The surface this binder covers has two parts: a group of helices carrying charged and hydrophobic side chains, and a long, acidic stretch near the C-terminus, much of it loop. It belongs to a BTB domain-containing protein from Atheliaceae, and the sequence shown may be just one domain of that protein. The structures here are predictions, and every verdict on binding is computed from their interfaces rather than measured.

Target sequence: MASQSQAMSRHPLYYLPSVTFAVEDVLFQVPRYKLEAHSKVFRDLFTLPVGEGLSAEGSGDDNPIKLESIKSADFEIFLGYLYPMSKLTPQGHEEWISVLKLSTMWDFVGIQRRALREVSATLESKTPLELIALANEYKVPRWLLDAYSALVKQREVLGQQEIDALGLETAFRLLQIREGTYRCAARASYGNGRNFSGLENTIVHVFYQQLKDAGFCGSEDEVPEEISLLDE

Starting minibinder, 83 residues: MKRIKKILKAMWKERLYFGRQFNEALELFKKAKKYKKEGNYEEALKTFKELVQLGKDYLSMGGDIEIDEEEAEKIIKEFFEDN

This is the structural model for those sequences.
Amino acid sequence: MASQSQAMSRHPLYYLPSVTFAVEDVLFQVPRYKLEAHSKVFRDLFTLPVGEGLSAEGSGDDNPIKLESIKSADFEIFLGYLYPMSKLTPQGHEEWISVLKLSTMWDFVGIQRRALREVSATLESKTPLELIALANEYKVPRWLLDAYSALVKQREVLGQQEIDALGLETAFRLLQIREGTYRCAARASYGNGRNFSGLENTIVHVFYQQLKDAGFCGSEDEVPEEISLLDE
Amino acid sequence: MKRIKKILKAMWKERLYFGRQFNEALELFKKAKKYKKEGNYEEALKTFKELVQLGKDYLSMGGDIEIDEEEAEKIIKEFFEDN
């Protein structure tokens, strides 16, 4: 018995443990390695201890990891991105939004970055109010910042419909910022009516809570000293 | 430490969305430097390897690894050769 266990070993690269998911009425079985390589959530999940006499969740069809409230078609697109076994590539706003949602849920930071770029490229035609709604729904604080910036920069003063949608407090703060862009221009030789210097920092300061509610969790306005001197 | 600082600066530039990841990376960097200064090279190495893993996660936009083992070793070597 001991000699047989000594005669067999697992190859360090080409022994690929798998995991089984249940999504709606569909079973998916995939290798674990890209889930572990790119997601902190799945790295943590796969290191959990298993109780005595129990099999790990996801060990097979009879004990899958159940993914509730996720469409099997969306999961298929996501897995196709990780494990390109077919030519399934996310296409258009809706599919990339689904990738952004799932990558955010499971902390696939690199995939979040890609999905954010692809979705953002589809949003140039959205109104600032539509962008605010998307930012809050999908927890993308960058879009919220861009929407507020657009409302500050637009030529037209906020109309009644915008004020009603934003709420009085948000509209008032935007109007105060807008007024400031004219006052700073009067002092500066840039003089073409408006000055937007430091606008992003102003918006982050004024709308800090709204940005936090949309997923912002940093607080630094300046490059930290620890990393600011790249070439010393 | 030139390479790791470039990665950290890239993360800082996207801090509005990835601020949690940047804050964790910055704390690991500070902690690794503290251990190295104290002469605790075992913990410095362990901590800095965690930072390199965060960098790998951040740079893997296509789901592919963008820092291979050779580059990771160069980044680690740079850290320990610097004051």
């Amino acid at each position: 018995m001991a000699s047989q266990s000594q005669a067999m070993s697992r190859h360090p690269l080409y022994y690929l443990p798998s995991v089984t998911f249940a999504v709606e009425d569909v079973l998916f079985q995939v290798p674990r390695y890209k889930l572990e390589a790119h997601s902190k959530v799945f790295r943590d999940l796969f290191t959990l201890p298993v109780g005595e006499g129990l099999s790990a969740e996801g060990s097979g069809d009879d004990n899958p990891i159940k993914l509730e409230s996720i469409k099997s078609a969306d999961f298929e697109i996501f897995l196709g991105y990780l494990y390109p076994m077919s030519k399934l590539t996310p296409q258009g706003h809706e599919e990339w939004i689904s990738v952004l949602k799932l990558s955010t849920m499971w902390d696939f930071v690199g995939i979040q970055r890609r999905a954010l770029r692809e979705v953002s490229a589809t949003l140039e035609s959205k109104t600032p109010l539509e962008l605010i709604a998307l930012a809050n729904e999908y927890k993308v604080p960058r879009w919220l910042l861009d929407a507020y910036s657009a409302l500050v920069k637009q030529r037209e003063v906020l109309g009644q419909q915008e004020i009603d949608a934003l709420g009085l407090e948000t509209a008032f703060r935007l109007l105060q910022i807008r007024e400031g862009t004219y006052r700073c221009a009067a002092r500066a030789s840039y003089g073409n009516g408006r000055n937007f210097s430091g606008l992003e920092n102003t918006i982050v300061h004024v709308f800090y809570q709204q940005l936090k509610d949309a997923g912002f969790c940093g607080s630094e306005d300046e490059v930290p000293e620890e990393i600011s001197l790249l070439d010393e | 430490m030139k390479r790791i600082k470039k990665i950290l600066k890239a993360m800082w530039k996207e801090r509005l969305y990835f601020g949690r990841q940047f804050n964790e990376a910055l704390e690991l960097f500070k902690k690794a430097k503290k251990y190295k200064k104290e002469g605790n090279y075992e913990e410095a190495l362990k901590t800095f390897k965690e930072l390199v893993q965060l960098g790998k996660d951040y740079l893997s936009m296509g789901g592919d690894i963008e820092i291979d083992e050779e580059e990771a070793e160069k980044i680690i070597k740079e850290f320990f050769e610097d004051n």

The binder's first two helices lie along the target's tail, around Pro224 and Ile227. Its third helix and the following loop meet the helical patch around target Arg43, Val109 and Arg113. Each step mutates the working design, the best so far, and is compared with it.

The first step changes binder Lys5 to Leu, Arg15 to Asn, Phe22 to Leu and Met61 to His. Predicted affinity decreases sharply, and the binder has no reliable placement. Lys5 and Phe22 had rested against target Ile227, Arg15 had hydrogen-bonded to the backbone of target Glu220, and Met61 had lain beside target Arg113. With both parts of the interface disturbed, no single mutation can be blamed.

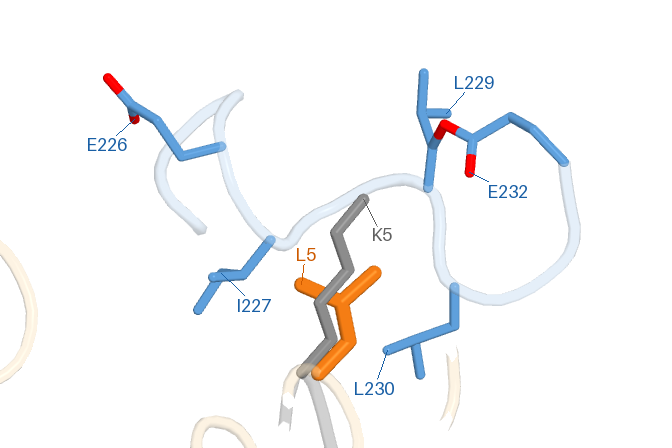
Lys5 to Leu near target Ile227 and Leu229, overlaid on the earlier pose, with the old side chain gray, the new one orange and target residues blue. Dashes in these pictures mark polar contacts in a single prediction; some don't hold up in repeat predictions, and the text doesn't count them.

Next come Gly19 to Lys and Tyr58 to Asn, and the modelled interaction gets much weaker. Tyr58 had covered target Val109 and hydrogen-bonded to target Arg113, while Gly19 only grazed target Cys217. Asparagine cannot supply a ring's broad surface, and lysine may crowd a spot that suits glycine, but the resulting complex is too uncertain to tell which matters.

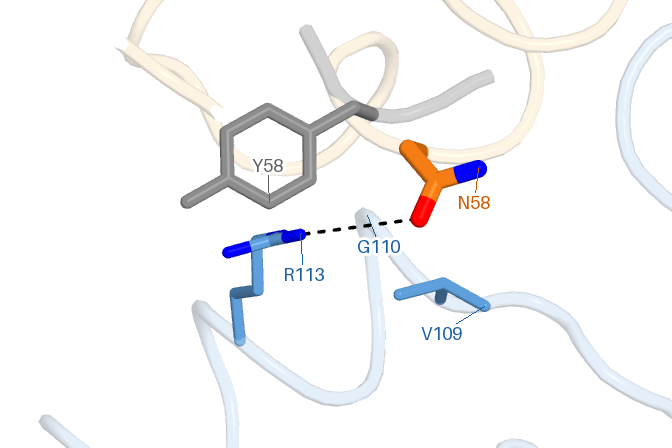
Tyr58 to Asn beside target Val109, Gly110 and Arg113.

With Lys33 to Arg alone, predicted affinity increases. Either side chain offers a positive charge to target Glu226, and either only brushes it, so the local contacts do not explain the gain. Elsewhere, binder Asn23 settles against target Cys217 and binder Ser60 against target His38. Arg33 joins the working design.

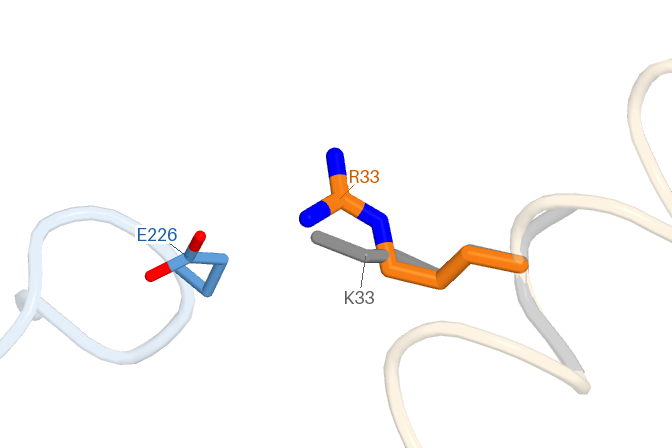
Lys33 to Arg near target Glu226, with the old binder overlaid on the new pose.

Pairing Phe18 to Pro with Arg20 to Gln makes the modelled interaction weaker. The loop residue Phe18 had touched target Gln112, Arg113 and Leu116. Proline keeps Leu116 but otherwise shifts to target Lys139 and Val140, and Gln20 loses arginine's faint contact with target Gly215. A short, rigid residue may bridge this site poorly, though the two effects are not separated.

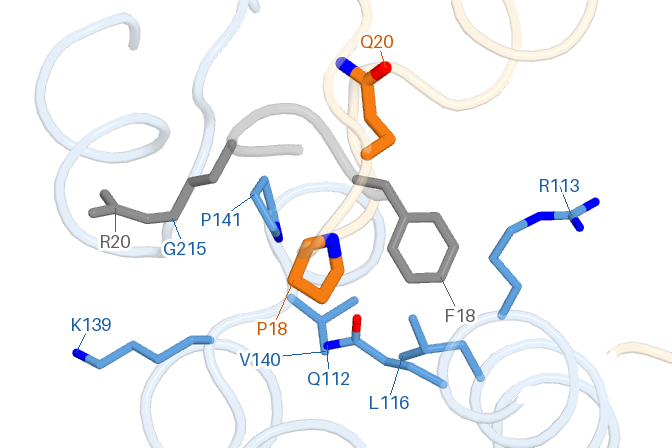
Phe18 to Pro and Arg20 to Gln among target Arg113, Leu116, Lys139 and Gly215.

The next step combines Lys5 to Ala, Leu16 to Met, Phe22 to Leu and Phe29 to Ile. Predicted affinity decreases steeply, leaving no dependable binding geometry. Lys5, Phe22 and Phe29 had all leaned on target Ile227, and Leu16 on target Arg142 and Phe216. Shrinking the side chains around Ile227 plausibly strips away its hydrophobic cover.

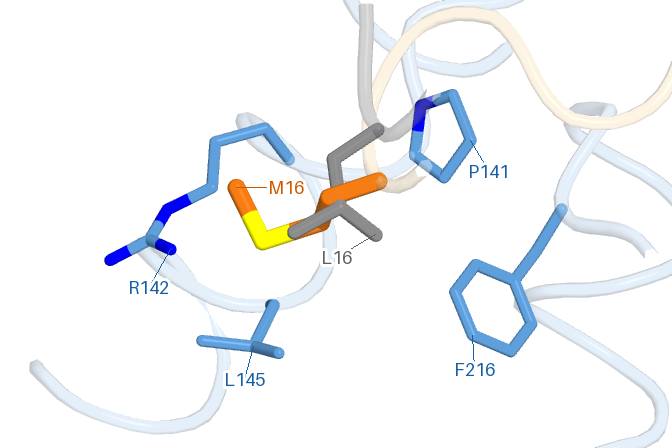
Leu16 to Met near target Arg142 and Phe216, overlaid on the earlier pose.

Arg15 to Asn, now by itself, leaves predicted affinity about the same. The hydrogen bond to the backbone of target Glu220 goes, and the shorter side chain rests against target Cys217, while binder Gln21 gains a hydrogen bond to target Gln112. Arginine is evidently replaceable here, but it stays in the working design.

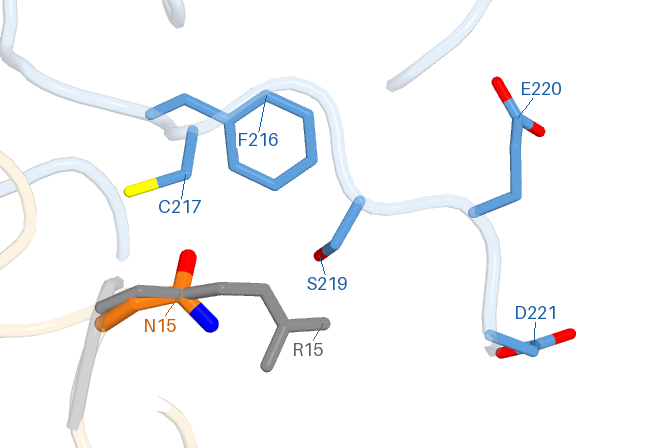
Arg15 to Asn beside target Cys217 and Glu220.

When Glu14 to Ile, Arg20 to Lys, Lys30 to Tyr and Leu59 to Ile are made together, the modelled interaction gets far weaker and the binder's position becomes uncertain. Glu14 had formed a salt bridge with target Arg113, and Lys30 with target Glu226. Losing those charge pairs seems a likelier cause than the conservative swaps at 20 and 59, which had little target contact to lose.

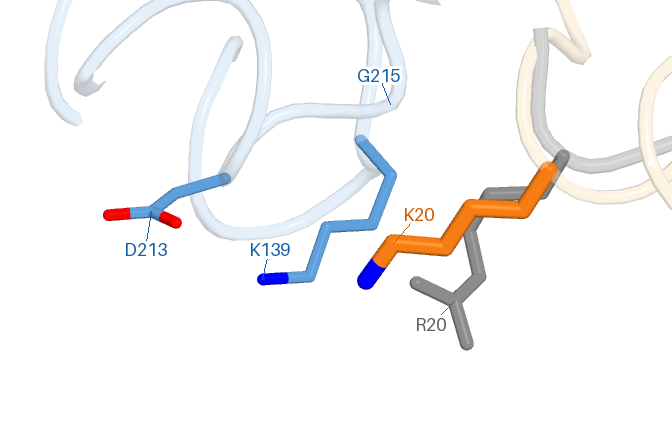
Arg20 to Lys near target Lys139, Asp213 and Gly215, overlaid on the earlier pose.

Another step brings Lys6 to Pro, Arg15 to Asn, Asp57 to Tyr and Tyr58 to Phe, with a large decrease in predicted affinity. Asn15 again touches target Cys217, and Phe58 keeps tyrosine's contacts. Tyr57, however, moves to target His38, giving up aspartate's salt bridge to target Arg43 and its backbone hydrogen bond with target Gly110. Pro6 makes no lasting target contact and may distort the first helix. Either of these last two mutations could account for the loss.

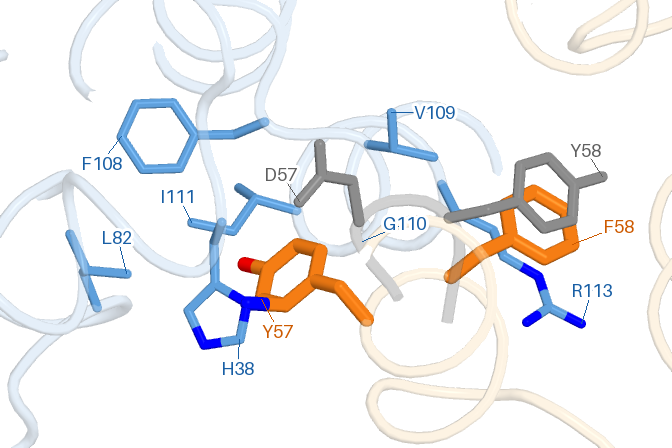
Asp57 to Tyr and Tyr58 to Phe near target His38, Val109, Gly110 and Arg113.

Glu14 to Arg, Arg15 to Phe, Leu26 to Gln and Glu66 to Ile follow, and the modelled interaction weakens greatly. No trustworthy complex emerges. Position 14 now carries the same charge as its former partner, target Arg113, and phenylalanine cannot make Arg15's side-chain hydrogen bonds. Both are plausible causes, whereas Leu26 had only skimmed the target's tail and Glu66 had no regular partner.

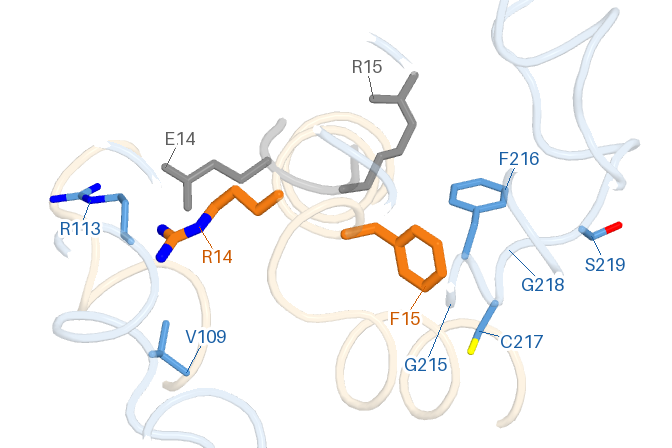
Arg15 to Phe and Glu14 to Arg near target Arg113, Phe216 and Cys217.

Changing only Arg15 to Leu sharply decreases predicted affinity, and the binder loses its defined placement. Asparagine also gave up the hydrogen bond to target Glu220 without harm, so that bond cannot be the whole explanation. Position 15 seems to need a polar side chain, which would suit the exposed backbone and acidic residues of the target loop.

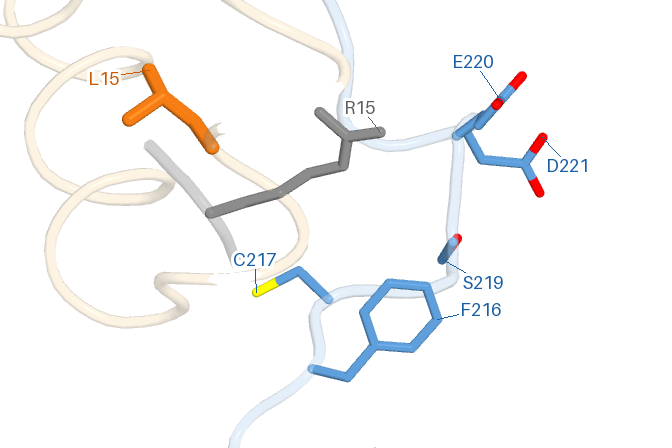
Arg15 to Leu beside target Cys217, Glu220 and Asp221.

After Ser60 to His, the modelled interaction is essentially unchanged. Serine both touches and hydrogen-bonds to target His38, while histidine keeps only the touch. Its larger ring may make up for the missing bond, but the working design retains serine.

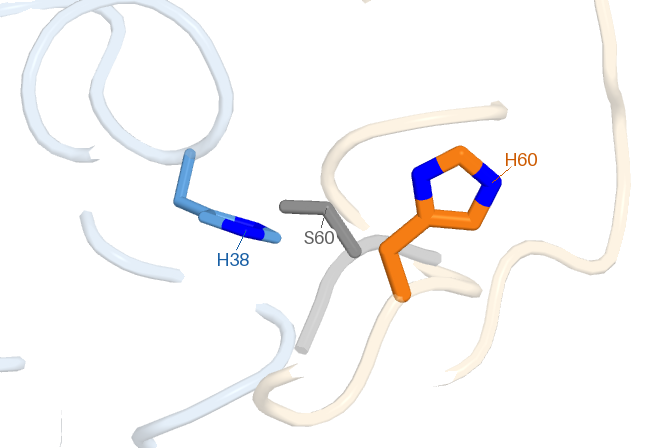
Ser60 to His next to target His38.

The next pair is Lys9 to Glu and Leu59 to Phe, and predicted affinity increases. Glu9 lies against target Val223 just as lysine did. Phe59 turns a glancing contact with target Arg113 into a firm one, and a flat ring is a natural partner for arginine. Binder Trp12 also picks up target Cys217 and Gly218. The ring is an appealing explanation, but the credit is shared and both mutations carry forward.

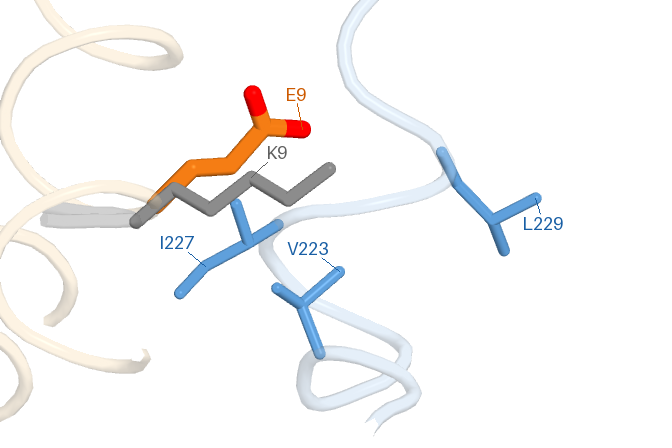
Lys9 to Glu near target Val223, Ile227 and Leu229.

Lys2 to Pro with Phe29 to Tyr makes little difference to predicted affinity. Position 2 trades contact with target Glu232 for a light touch on target Asp231, and Tyr29 sits against target Leu230 as phenylalanine did. The binder's tip and this ring seem to tolerate the changes, though neither is kept.

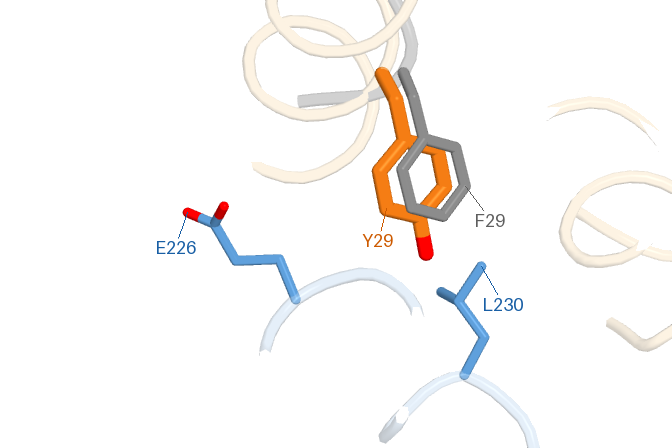
Phe29 to Tyr near target Glu226 and Leu230.

The modelled interaction gets weaker when Leu8 to Tyr is combined with Glu9 to Val. Tyr8 still meets target Ile227, but position 9 switches from target Val223 to Leu229. Nearby, binder Trp12 gains other contacts while losing target Gly218 and its hydrogen bond to the backbone of target Glu220. The pair may nudge the first helix into a poorer fit with the tail.

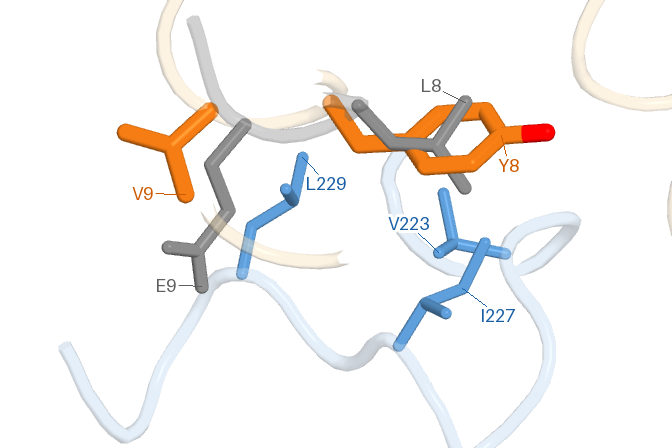
Leu8 to Tyr and Glu9 to Val beside target Val223, Ile227 and Leu229.

Glu14 to Pro, Phe18 to Trp, Phe22 to Leu and Asp57 to Asn arrive together. Predicted affinity decreases heavily, with no convincing bound arrangement. The salt bridges from Glu14 to target Arg113 and Arg117, and from Asp57 to target Arg43, are no longer possible. Position 18 also grows beside target Leu116 and position 22 shrinks beside target Pro224, so there are several possible causes.

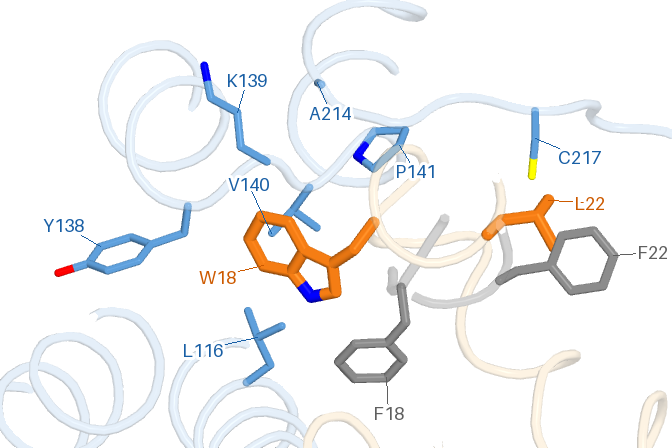
Phe18 to Trp and Phe22 to Leu near target Leu116, Val140 and Cys217, overlaid on the earlier pose.

With Leu8 to Pro and Glu14 to Asp, the modelled interaction becomes much weaker and its geometry unreliable. Proline in mid-helix removes a backbone hydrogen-bond donor along with leucine's cover for target Ile227. Aspartate keeps the negative charge but may fall short of target Arg113 and Arg117. The proline alone could be enough, so this does not establish that length matters at 14.

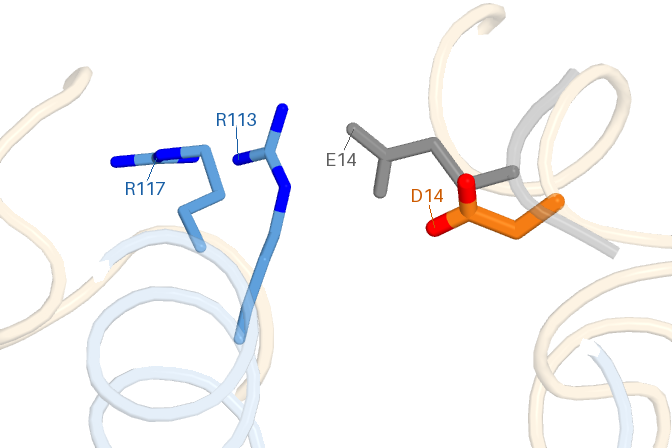
Glu14 to Asp near target Arg113 and Arg117.

The following step makes Phe18 to Met, Arg20 to Phe, Gly55 to Val and Lys74 to Glu. Predicted affinity increases. Met18 preserves the contacts with target Arg113 and Leu116. Arg20 had touched only target Lys139, whereas Phe20 also spreads over target Asp213, Ala214 and Gly215 and brings no like charge to that lysine. Positions 55 and 74 stay clear of the target, and binder Asp64 gains a salt bridge to target Arg113. Phe20 is a plausible contributor but is not tested alone, and all four mutations enter the working design.

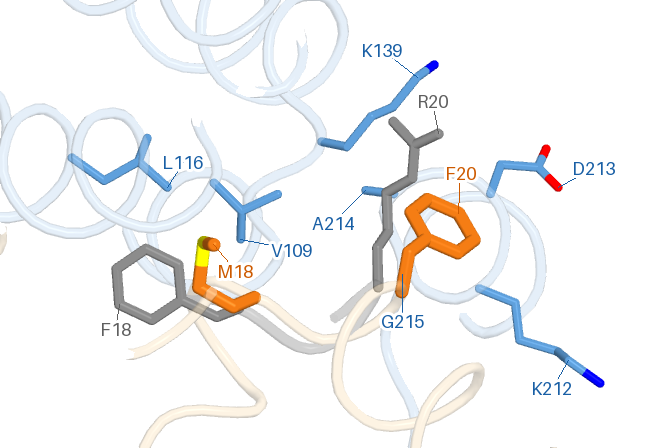
Arg20 to Phe and Phe18 to Met among target Leu116, Lys139, Asp213, Ala214 and Gly215.

Tyr58 to Phe, on its own, holds predicted affinity roughly level. Both rings lie against target Val109 and Arg113, which suggests that the hydroxyl adds little in this design. Tyrosine stays.

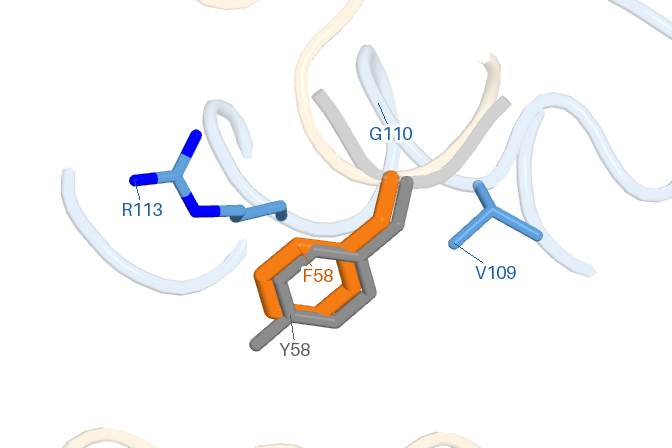
Tyr58 to Phe beside target Val109, Gly110 and Arg113.

The best design overall therefore carries Lys9 to Glu, Phe18 to Met, Arg20 to Phe, Lys33 to Arg, Gly55 to Val, Leu59 to Phe and Lys74 to Glu. Its modelled interaction is far stronger than the starting design's, and its interface is predicted with confidence.

Final sequence: MKRIKKILEAMWKERLYMGFQFNEALELFKKARKYKKEGNYEEALKTFKELVQLVKDYFSMGGDIEIDEEEAEEIIKEFFEDN

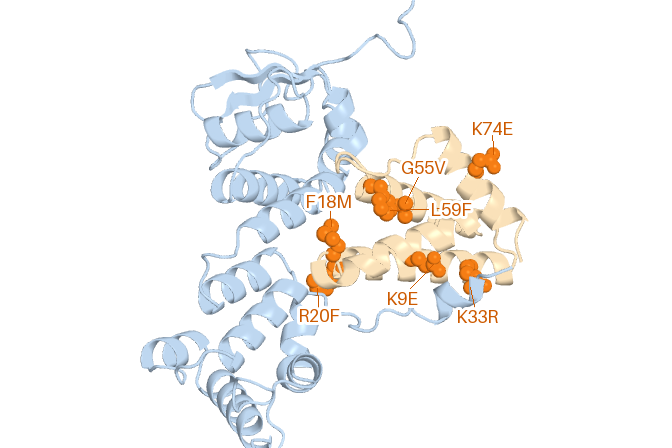
The final complex, with the target pale blue, the binder pale orange and side chains that differ from the start as orange spheres.

Along the target's tail, the predictions favor generous hydrophobic cover. Binder Leu8, Phe22 and Leu26 surround target Ile227, an aromatic residue at 29 meets target Leu230, and binder Trp12 lies along the loop. Binder position 15 does best with a polar side chain, arginine or asparagine. Binder Leu16 and Phe20 cover the neighbouring surface around target Phe216 and Lys139. Arginine is preferred to lysine at binder position 33, for reasons the contacts leave open.

On the helical patch, the predictions favor meeting the target's arginines with acids and broad side chains. Binder Glu14 and Asp64 pair with target Arg113, while binder Met18, Phe59 and either tyrosine or phenylalanine at 58 lie against it. Binder Asp57 pairs with target Arg43, and binder Met61 rests among target His38, Tyr81 and Leu82.

The clearest thing to avoid is leucine at binder position 15, which lowers predicted affinity sharply by itself. Variants that replace Glu14 or Asp57, shrink Phe22, or put proline inside the first helix also fare badly in the models, though always alongside other mutations, so those warnings are less certain.